The surface this nanobody covered on acylpyruvase from Ignavibacteria consisted of one face of a helix and the loops beside it, with acidic side chains scattered among small polar and hydrophobic ones.

Target sequence: MNAEVPGNTAVGKGEPIIFLKPPTAILREGKPIRYPSLTKSLHHELELVALLGGGPPGAPADVRVLGYGIGLDMTLRDVQERMKAKGLPWAVAKGFDGSAPVSDFVPAESIPDPVHLEMRLSVNGRLRQHGSTGDMIFTVDEIISYLSGIFTLRPGDLIFTGTPSGVGPVVPGDEIVGEISGIGRVSFRVE

Starting nanobody: QVQLQESGGGLVQAGGSLRLSCTASGRTSIINSMGWFRQAPGKDREFVAAINRFIGTTDNAGSVKGRFTISRDNAKNTVYLQMNSLKPEDTAVYYCAAYMGPLTQDTQDKAYWGQGTQVTVSS

The predicted pose of the binder on its target:
């Protein structure tokens, strides 16, 4: 299960907005993001990603964060806006093949304070997104606990935790580089 | 780790009212729901009421519906149990519980627990 929290910024706290990306959305480094032919507006969204593992032995918890990584919530913005206008589900805009590029993960123990990480995204060497996980409306713990009231979370699940300001379009030929302090960097080419 | 501190128990006449409070501390961000169980002498611990801390939906055991109301104050990490029209069979130790998912009779083994507060309803 790959859950995402769009709009997880410092603006007014309500319920998280959740959507799911299927396993076929996952894209690992070394493979390009394919520009879908049905869109004219493919957007990047840099996100901290939590990899879930099983809960600690003897603790009252079903899951825990096993590791952190860097992910992109690739979005067909024109499709999403049409679906929003009609009150329709966003699955096509958010769940297409390769819509969740993701880095390797670092152990959670190496990130003792995941709410104070700097996030940067560049396209062709030019900065587009710059922010902090400290600006998140919902912390990773809060997202996990919210989802646990709705879904059975399992080891191996990925939680995309929201994106800072500066989301915007990419085109074929672009190179996207995401960086999150303490985790590293990830790079994807759009084709 | 989550810690829970109950307050508000005591002795009350049948037909009376009492309000219990429970404040959570520690890693409270991992909690989806909080609620109350009770245990009368010689009986198993039973579910009383729970509230989802995000959306505010509540669940009450049938034996207390219409008499007990659970509510929350998320700014204080506190839930309340307003107990009205109390009956002698409501006499029990009342325990606060917190859980990362839905809190029910079946999930109680996965919950964090308070130390309990005695409620005694005299006839």
């Amino acid at each position: 299960m790959n859950a995402e929290v769009p709009g997880n910024t410092a603006v007014g706290k309500g319920e998280p907005i959740i959507f799911l990306k299927p396993p076929t959305a996952i894209l690992r480094e070394g493979k390009p993001i394919r520009y879908p032919s049905l869109t004219k507006s493919l957007h990047h969204e840099l996100e901290l990603v939590a990899l879930l593992g099983g809960g600690p032995p003897g603790a009252p918890a079903d899951v825990r964060v096993l590791g952190y990584g860097i992910g992109l919530d690739m979005t067909l913005r024109d499709v999403q806006e049409r679906m929003k206008a009609k009150g329709l589900p966003w699955a096509v805009a958010k769940g297409f093949d390769g819509s969740a590029p993701v880095s390797d993960f670092v152990p959670a123990e190496s990130i003792p304070d995941p709410v104070h990480l700097e996030m940067r995204l560049s396209v062709n060497g030019r900065l587009r997104q710059h922010g902090s996980t400290g600006d998140m409306i919902f912390t990773v713990d809060e997202i996990i606990s919210y989802l646990s009231g709705i879904f059975t979370l399992r080891p191996g699940d990925l939680i995309f935790t929201g994106t800072p300001s500066g989301v915007g379009p990419v085109v074929p030929g672009d190179e996207i580089v995401g960086e999150i302090s303490g985790i590293g960097r990830v790079s994807f080419r759009v084709e | 780790q989550v810690q829970l501190q109950e307050s508000g128990g005591g002795l009350v006449q049948a037909g009376g009212s009492l309000r219990l409070s429970c404040t959570a501390s520690g890693r409270t961000s991992i909690i989806n729901s909080m609620g109350w169980f009770r245990q009368a002498p010689g009986k198993d611990r039973e579910f009383v009421a729970a509230i989802n801390r995000f959306i505010g939906t509540t669940d009450n055991a049938g034996s207390v519906k219409g008499r007990f109301t659970i509510s929350r104050d998320n700014a204080k990490n506190t839930v309340y149990l307003q107990m009205n029209s109390l009956k002698p069979e409501d006499t029990a130790v009342y325990y606060c519980a917190a859980y990362m998912g839905p809190l029910t009779q079946d999930t109680q083994d996965k919950a964090y627990w308070g130390q309990g507060t005695q409620v005694t309803v005299s006839s």

Residues are numbered sequentially along each chain, not by an antibody scheme. All structures and changes in binding described here were computed, and none was measured. Every mutation was made in the nanobody and compared with the parent, the best design up to that point.

## Trial 1: Asn32 to Leu

Asn32, in CDR1, lay against the target's helical Ser145 and hydrogen-bonded to its backbone. Changing it to Leu was expected to hurt greatly. The variant could not be placed reliably on the target, perhaps because a branched hydrocarbon suited this close polar contact poorly and could not supply the hydrogen bond.

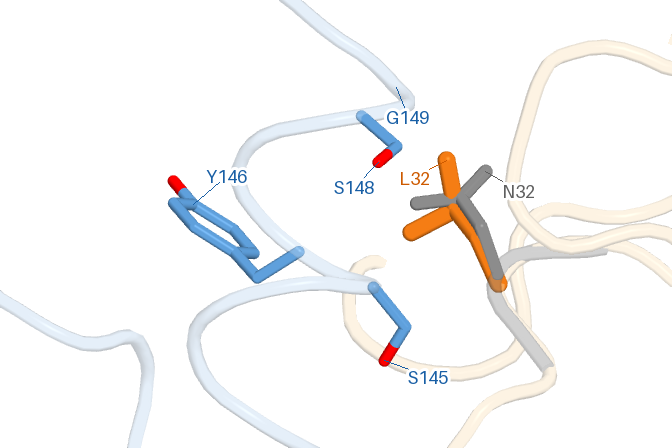
Asn32 to Leu, overlaid on the parent's pose near target Ser145, with the old side chain gray, the new one orange and target residues blue. Here and below, any dashes link polar atoms that lie close in one sampled model; the text follows the consensus of the predictions, so the two can differ.

## Trial 2: Ile55 to Leu

In CDR2, Ile55 rested against Glu15 in a target loop. With Leu there, predicted binding was essentially unchanged. Leu55 only grazed target Glu15 and Tyr146, suggesting that the branching of this side chain mattered little. The parent was retained.

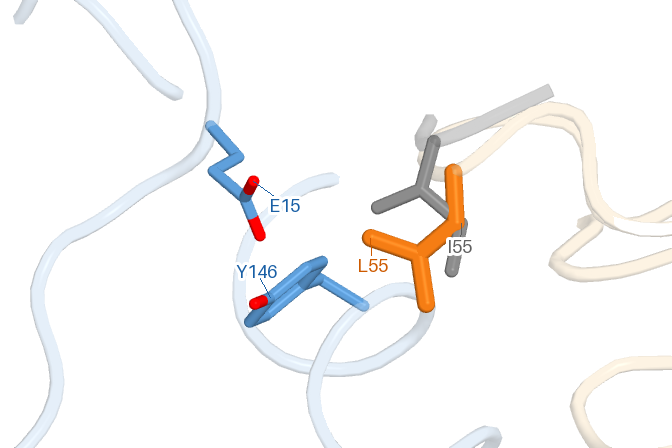
Ile55 to Leu, with target Glu15 and Tyr146.

## Trial 3: Gly101 to Leu

Gly101, in CDR3, lightly touched Ser148 and Gly149 of the target helix. The Leu variant was expected to be a much weaker binder, and no dependable complex emerged. Glycine may have allowed a close approach or a backbone turn that Leu could not.

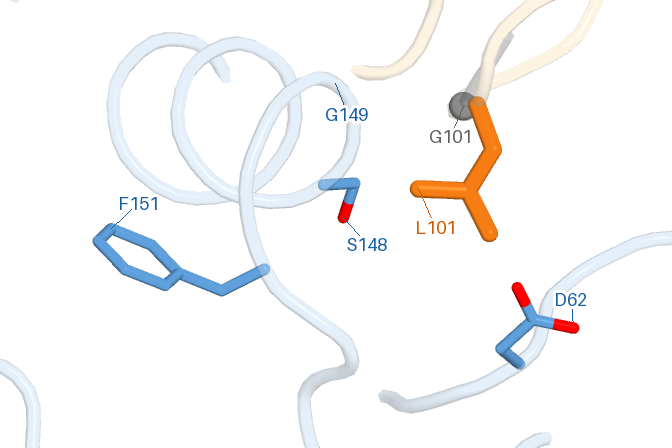
Gly101 to Leu, overlaid on the parent's pose beside target Asp62, Ser148, Gly149 and Phe151.

## Trial 4: Lys110 to Tyr

Lys110 of CDR3 brushed the target loop at Pro60 and Asp62. Tyr was expected to hurt severely, leaving the binding pose uncertain. Such light contacts did not explain the loss, although removing a positive charge near Asp62 may have contributed.

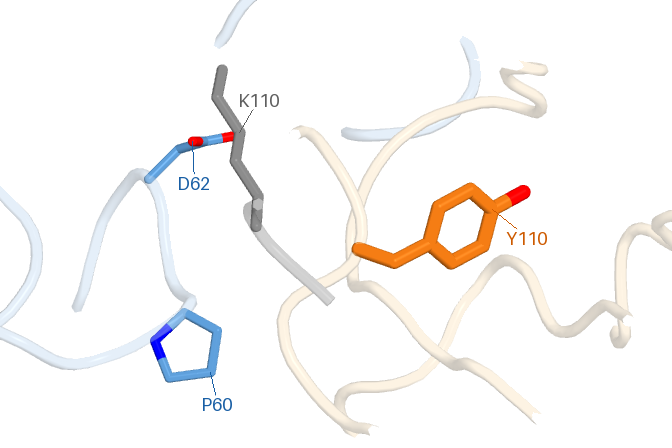
Lys110 to Tyr, overlaid on the parent's pose beside target Pro60 and Asp62.

## Trial 5: Tyr99 to Arg

Tyr99, also in CDR3, formed a hydrogen bond with target Asp62. Replacing it with Arg was expected to give a stronger binder. Arg99 made a salt bridge to the same aspartate, probably benefiting from charge attraction as well as hydrogen bonding. This variant became the parent.

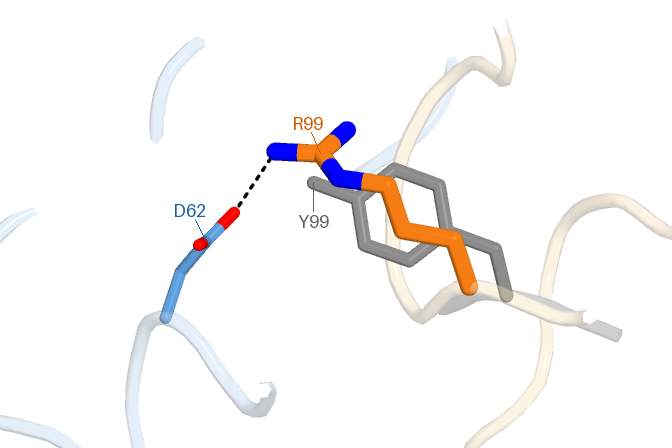
Tyr99 to Arg, with target Asp62.

## Trial 6: Tyr112 to Phe

Tyr112 of CDR3 lay against target Pro60. Removing its hydroxyl by mutation to Phe was expected to hurt. Phe112 still met the proline, so the contacts offered no clear explanation.

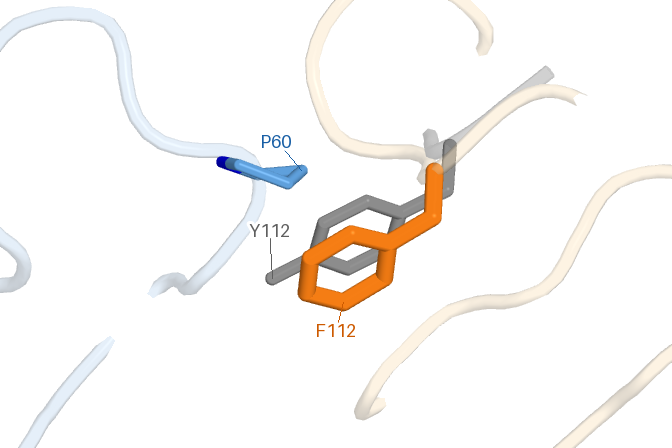
Tyr112 to Phe, with target Pro60.

## Trial 7: Arg99 to His

Arg99, the salt-bridge partner of target Asp62, was changed to His. A weaker binder was expected. His99 merely skimmed target Pro60, while the nanobody's Lys110 settled against Asp62. Shorter and usually neutral, histidine apparently could not replace the ion pair.

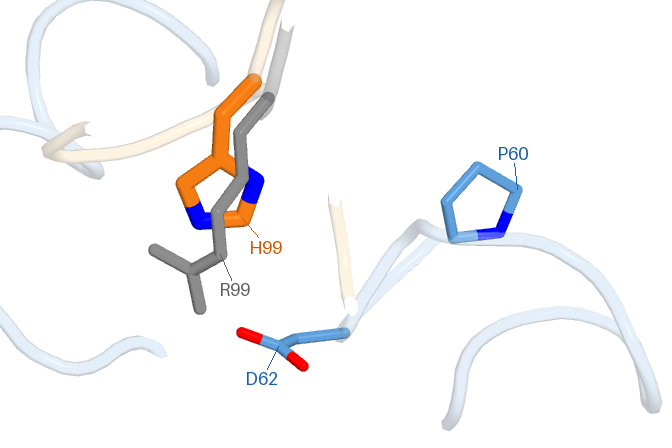
Arg99 to His, with target Pro60 and Asp62.

## Trial 8: Ser33 to Thr, Ile55 to Leu, Thr107 to Asn

Of these residues, only Ile55 steadily touched the target, at Glu15; Ser33 lay in CDR1 and Thr107 in CDR3. Together the mutations were expected to help, and all three were carried forward. Leu55 kept the Glu15 contact, while Thr33 and Asn107 made no lasting ones. The contacts did not explain the gain, and no single mutation could be credited.

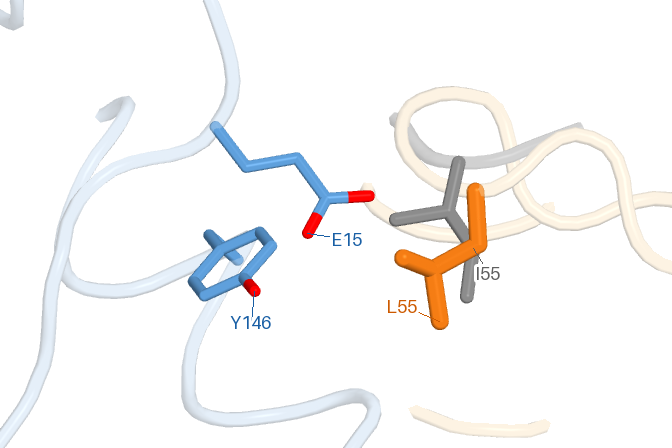
Ile55 to Leu, with target Glu15 and Tyr146.

## Trial 9: Ile31 to Leu, Asn32 to Ser, Pro102 to Ser

Ile31 of CDR1 grazed target Ser145, Asn32 bonded to that serine's backbone, and Pro102 of CDR3 brushed Ser148 and Gly149. The combination was expected to be a far weaker binder.

Leu31 still grazed Ser145. Ser32 stayed against it but hydrogen-bonded to target Ser148, which Ser102 lightly touched. The backbones of nanobody Met100 and Gly101 gained hydrogen bonds to target Pro60 and Ser148, respectively. Losing the Asn32 bond or the rigidity of proline may have outweighed these additions, but the effects could not be separated.

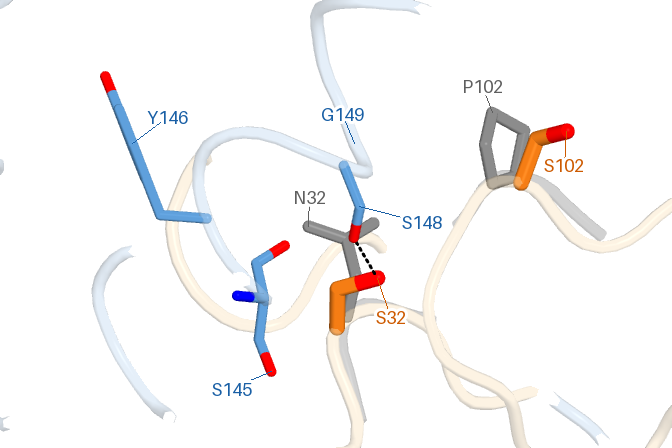
Asn32 to Ser and Pro102 to Ser, with target Ser145, Tyr146, Ser148 and Gly149.

## Trial 10: Pro102 to Arg

Pro102, in light contact with target Ser148 and Gly149, was next replaced by Arg. This was expected to hurt. Although Arg102 hydrogen-bonded to the backbone of target Gly149 and Ile150, it may have left CDR3 less well braced than the proline ring had.

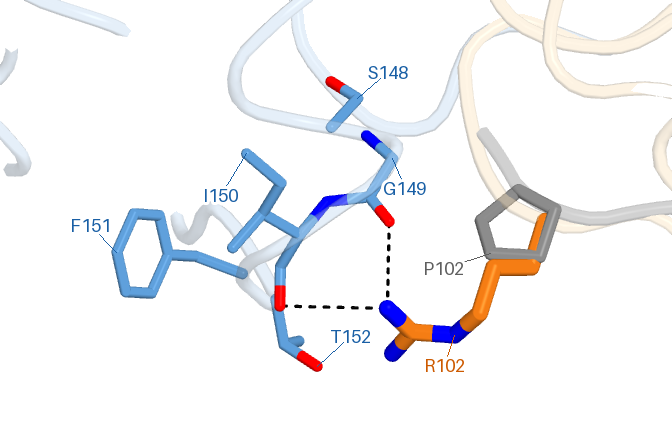
Pro102 to Arg, with target Ser148 through Thr152.

## Trial 11: Phe54 to Trp

Phe54 of CDR2 sat against Glu142, Ser145 and Tyr146 on the target helix. The Trp variant was expected to be a stronger binder and became the parent.

Trp54 retained Glu142 and Tyr146, reached target Pro16 and Phe138, and hydrogen-bonded to Ser145. Elsewhere, nanobody Ile30 gained contact with target Ile144, and Met100 with Asp62 and Val63. The larger indole probably filled this partly hydrophobic site better while offering an NH donor that Phe lacked.

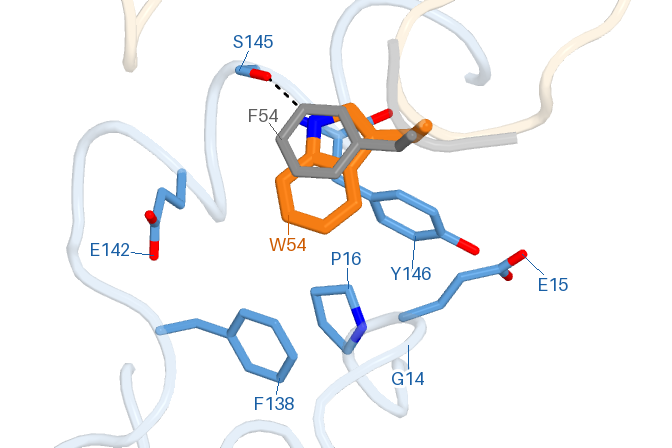
Phe54 to Trp, with target residues including Pro16, Phe138, Glu142, Ser145 and Tyr146.

## Trial 12: Gly101 to Tyr

Gly101, now just touching target Asp62 and Ser148, was mutated to Tyr. The change was expected to hurt badly. As with Leu, no trustworthy pose was found, consistent with little room for a bulky side chain.

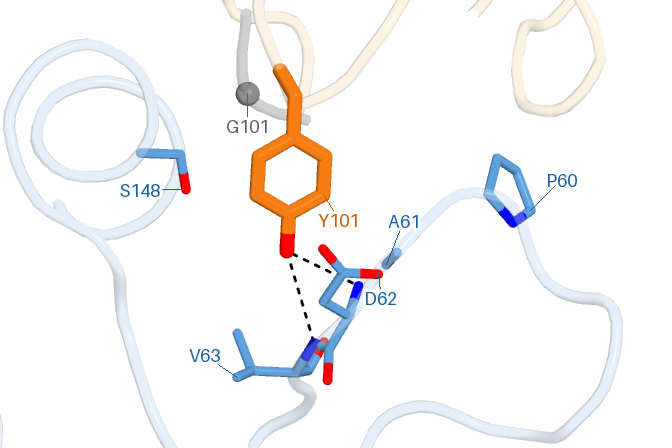
Gly101 to Tyr, overlaid on the parent's pose near target Pro60 through Val63 and Ser148.

## Trial 13: Arg27 to Gln, Asn52 to Arg, Tyr112 to Lys

Arg27 of CDR1 formed a salt bridge with target Asp141, Asn52 of CDR2 grazed Gly149, and Tyr112 lay against Pro60. A much weaker binder was expected from the three mutations.

Neither Gln27 nor Arg52 held a steady contact, though Lys112 remained against Pro60. Nanobody Ile31 and the Met100 backbone engaged that proline, and Arg53 paired with target Glu142. However, Asn32 lost its bond to Ser145, Ile30 left Ile144, and Met100 left Asp62. The interface had apparently shifted, with no one mutation identifiable as the cause.

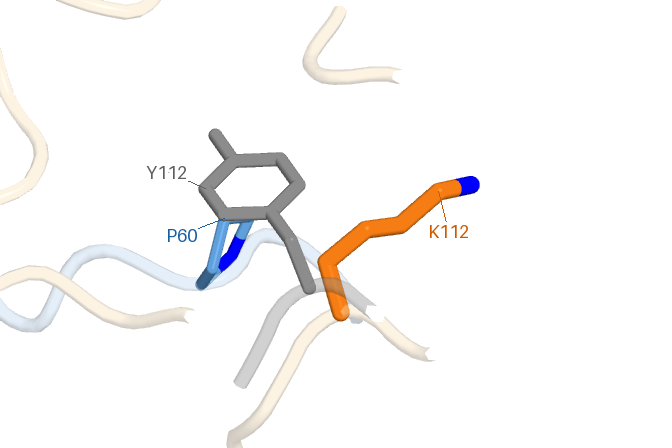
Tyr112 to Lys, with target Pro60.

## Trial 14: Asn32 to Ser, Gly101 to His, Tyr112 to Met

In the parent, Asn32 bonded to target Ser145, Gly101 skimmed Asp62 and Ser148, and Tyr112 met Pro60. Mutating them together was expected to hurt greatly.

Ser32 bonded to the backbone of Ser145 and Gly149, His101 pressed against Asp62 and Ser148, and Met112 kept the Pro60 contact. Nanobody Lys110 gained a salt bridge with Asp62, but Ile30 lost target Ile144, and Met100 lost Asp62 and Val63. Crowding by His101 was a plausible but unproven cause.

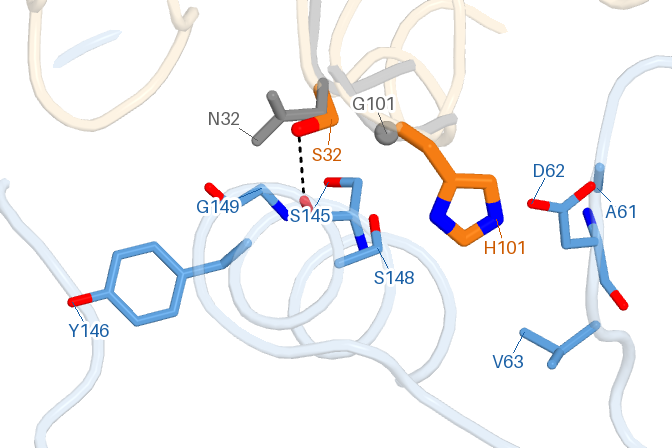
Asn32 to Ser and Gly101 to His, with target residues including Asp62, Ser145, Ser148 and Gly149.

## Trial 15: Arg99 to Tyr

Arg99, still paired with target Asp62, was returned to Tyr. The reversion was expected to give a far weaker binder. Tyr99 recovered its hydrogen bond and nanobody Lys110 took up a salt bridge with Asp62, while Met100 lost contact with target Ile144. A charge supplied from position 110 apparently could not substitute for Arg99.

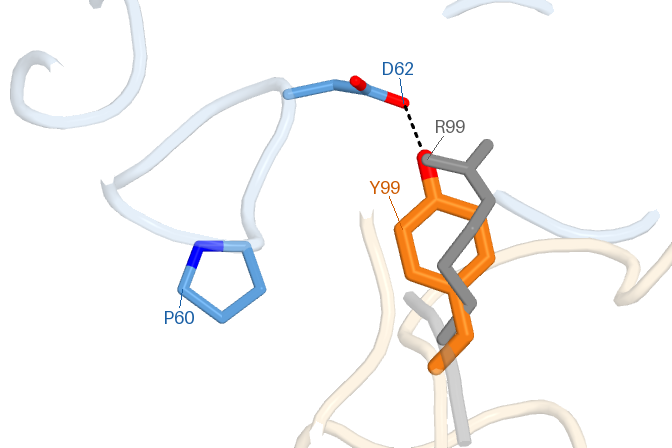
Arg99 to Tyr, with target Pro60 and Asp62.

## What the predictions favored

The best design came from trial 11 and carried Ser33 to Thr, Phe54 to Trp, Ile55 to Leu, Tyr99 to Arg and Thr107 to Asn. It had a confidently modelled interface and was expected to be a much stronger binder than the starting nanobody.

Final nanobody: QVQLQESGGGLVQAGGSLRLSCTASGRTSIINTMGWFRQAPGKDREFVAAINRWLGTTDNAGSVKGRFTISRDNAKNTVYLQMNSLKPEDTAVYYCAARMGPLTQDNQDKAYWGQGTQVTVSS

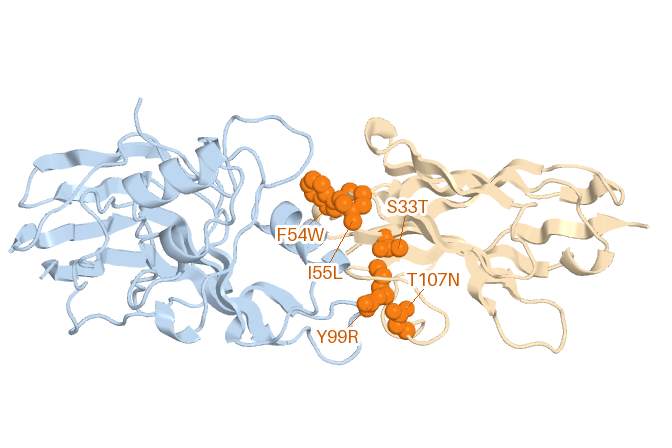
The final complex, with the target pale blue, the nanobody pale orange and side chains differing from the start as orange spheres.

The predictions favored Arg at nanobody position 99 to pair with target Asp62, and a large aromatic donor, Trp54, against target Pro16, Phe138, Glu142, Ser145 and Tyr146. They also favored keeping polar Asn32 at the Ser145 backbone, Tyr112 against Pro60 and Lys110 near Asp62. Nanobody Arg27 and Ser29 engaged target Asp141, Ile30 covered Asp141 and Ile144, and Met100 spanned Ala61 through Val63 and Ile144, although none of these nanobody residues was tested alone.

The predictions argued against bulk in place of Gly101, replacement of Pro102, Leu at position 32, and Tyr or His at position 99. New hydrogen bonds or salt bridges were not enough when they came at the expense of established contacts or, possibly, the shape of CDR3.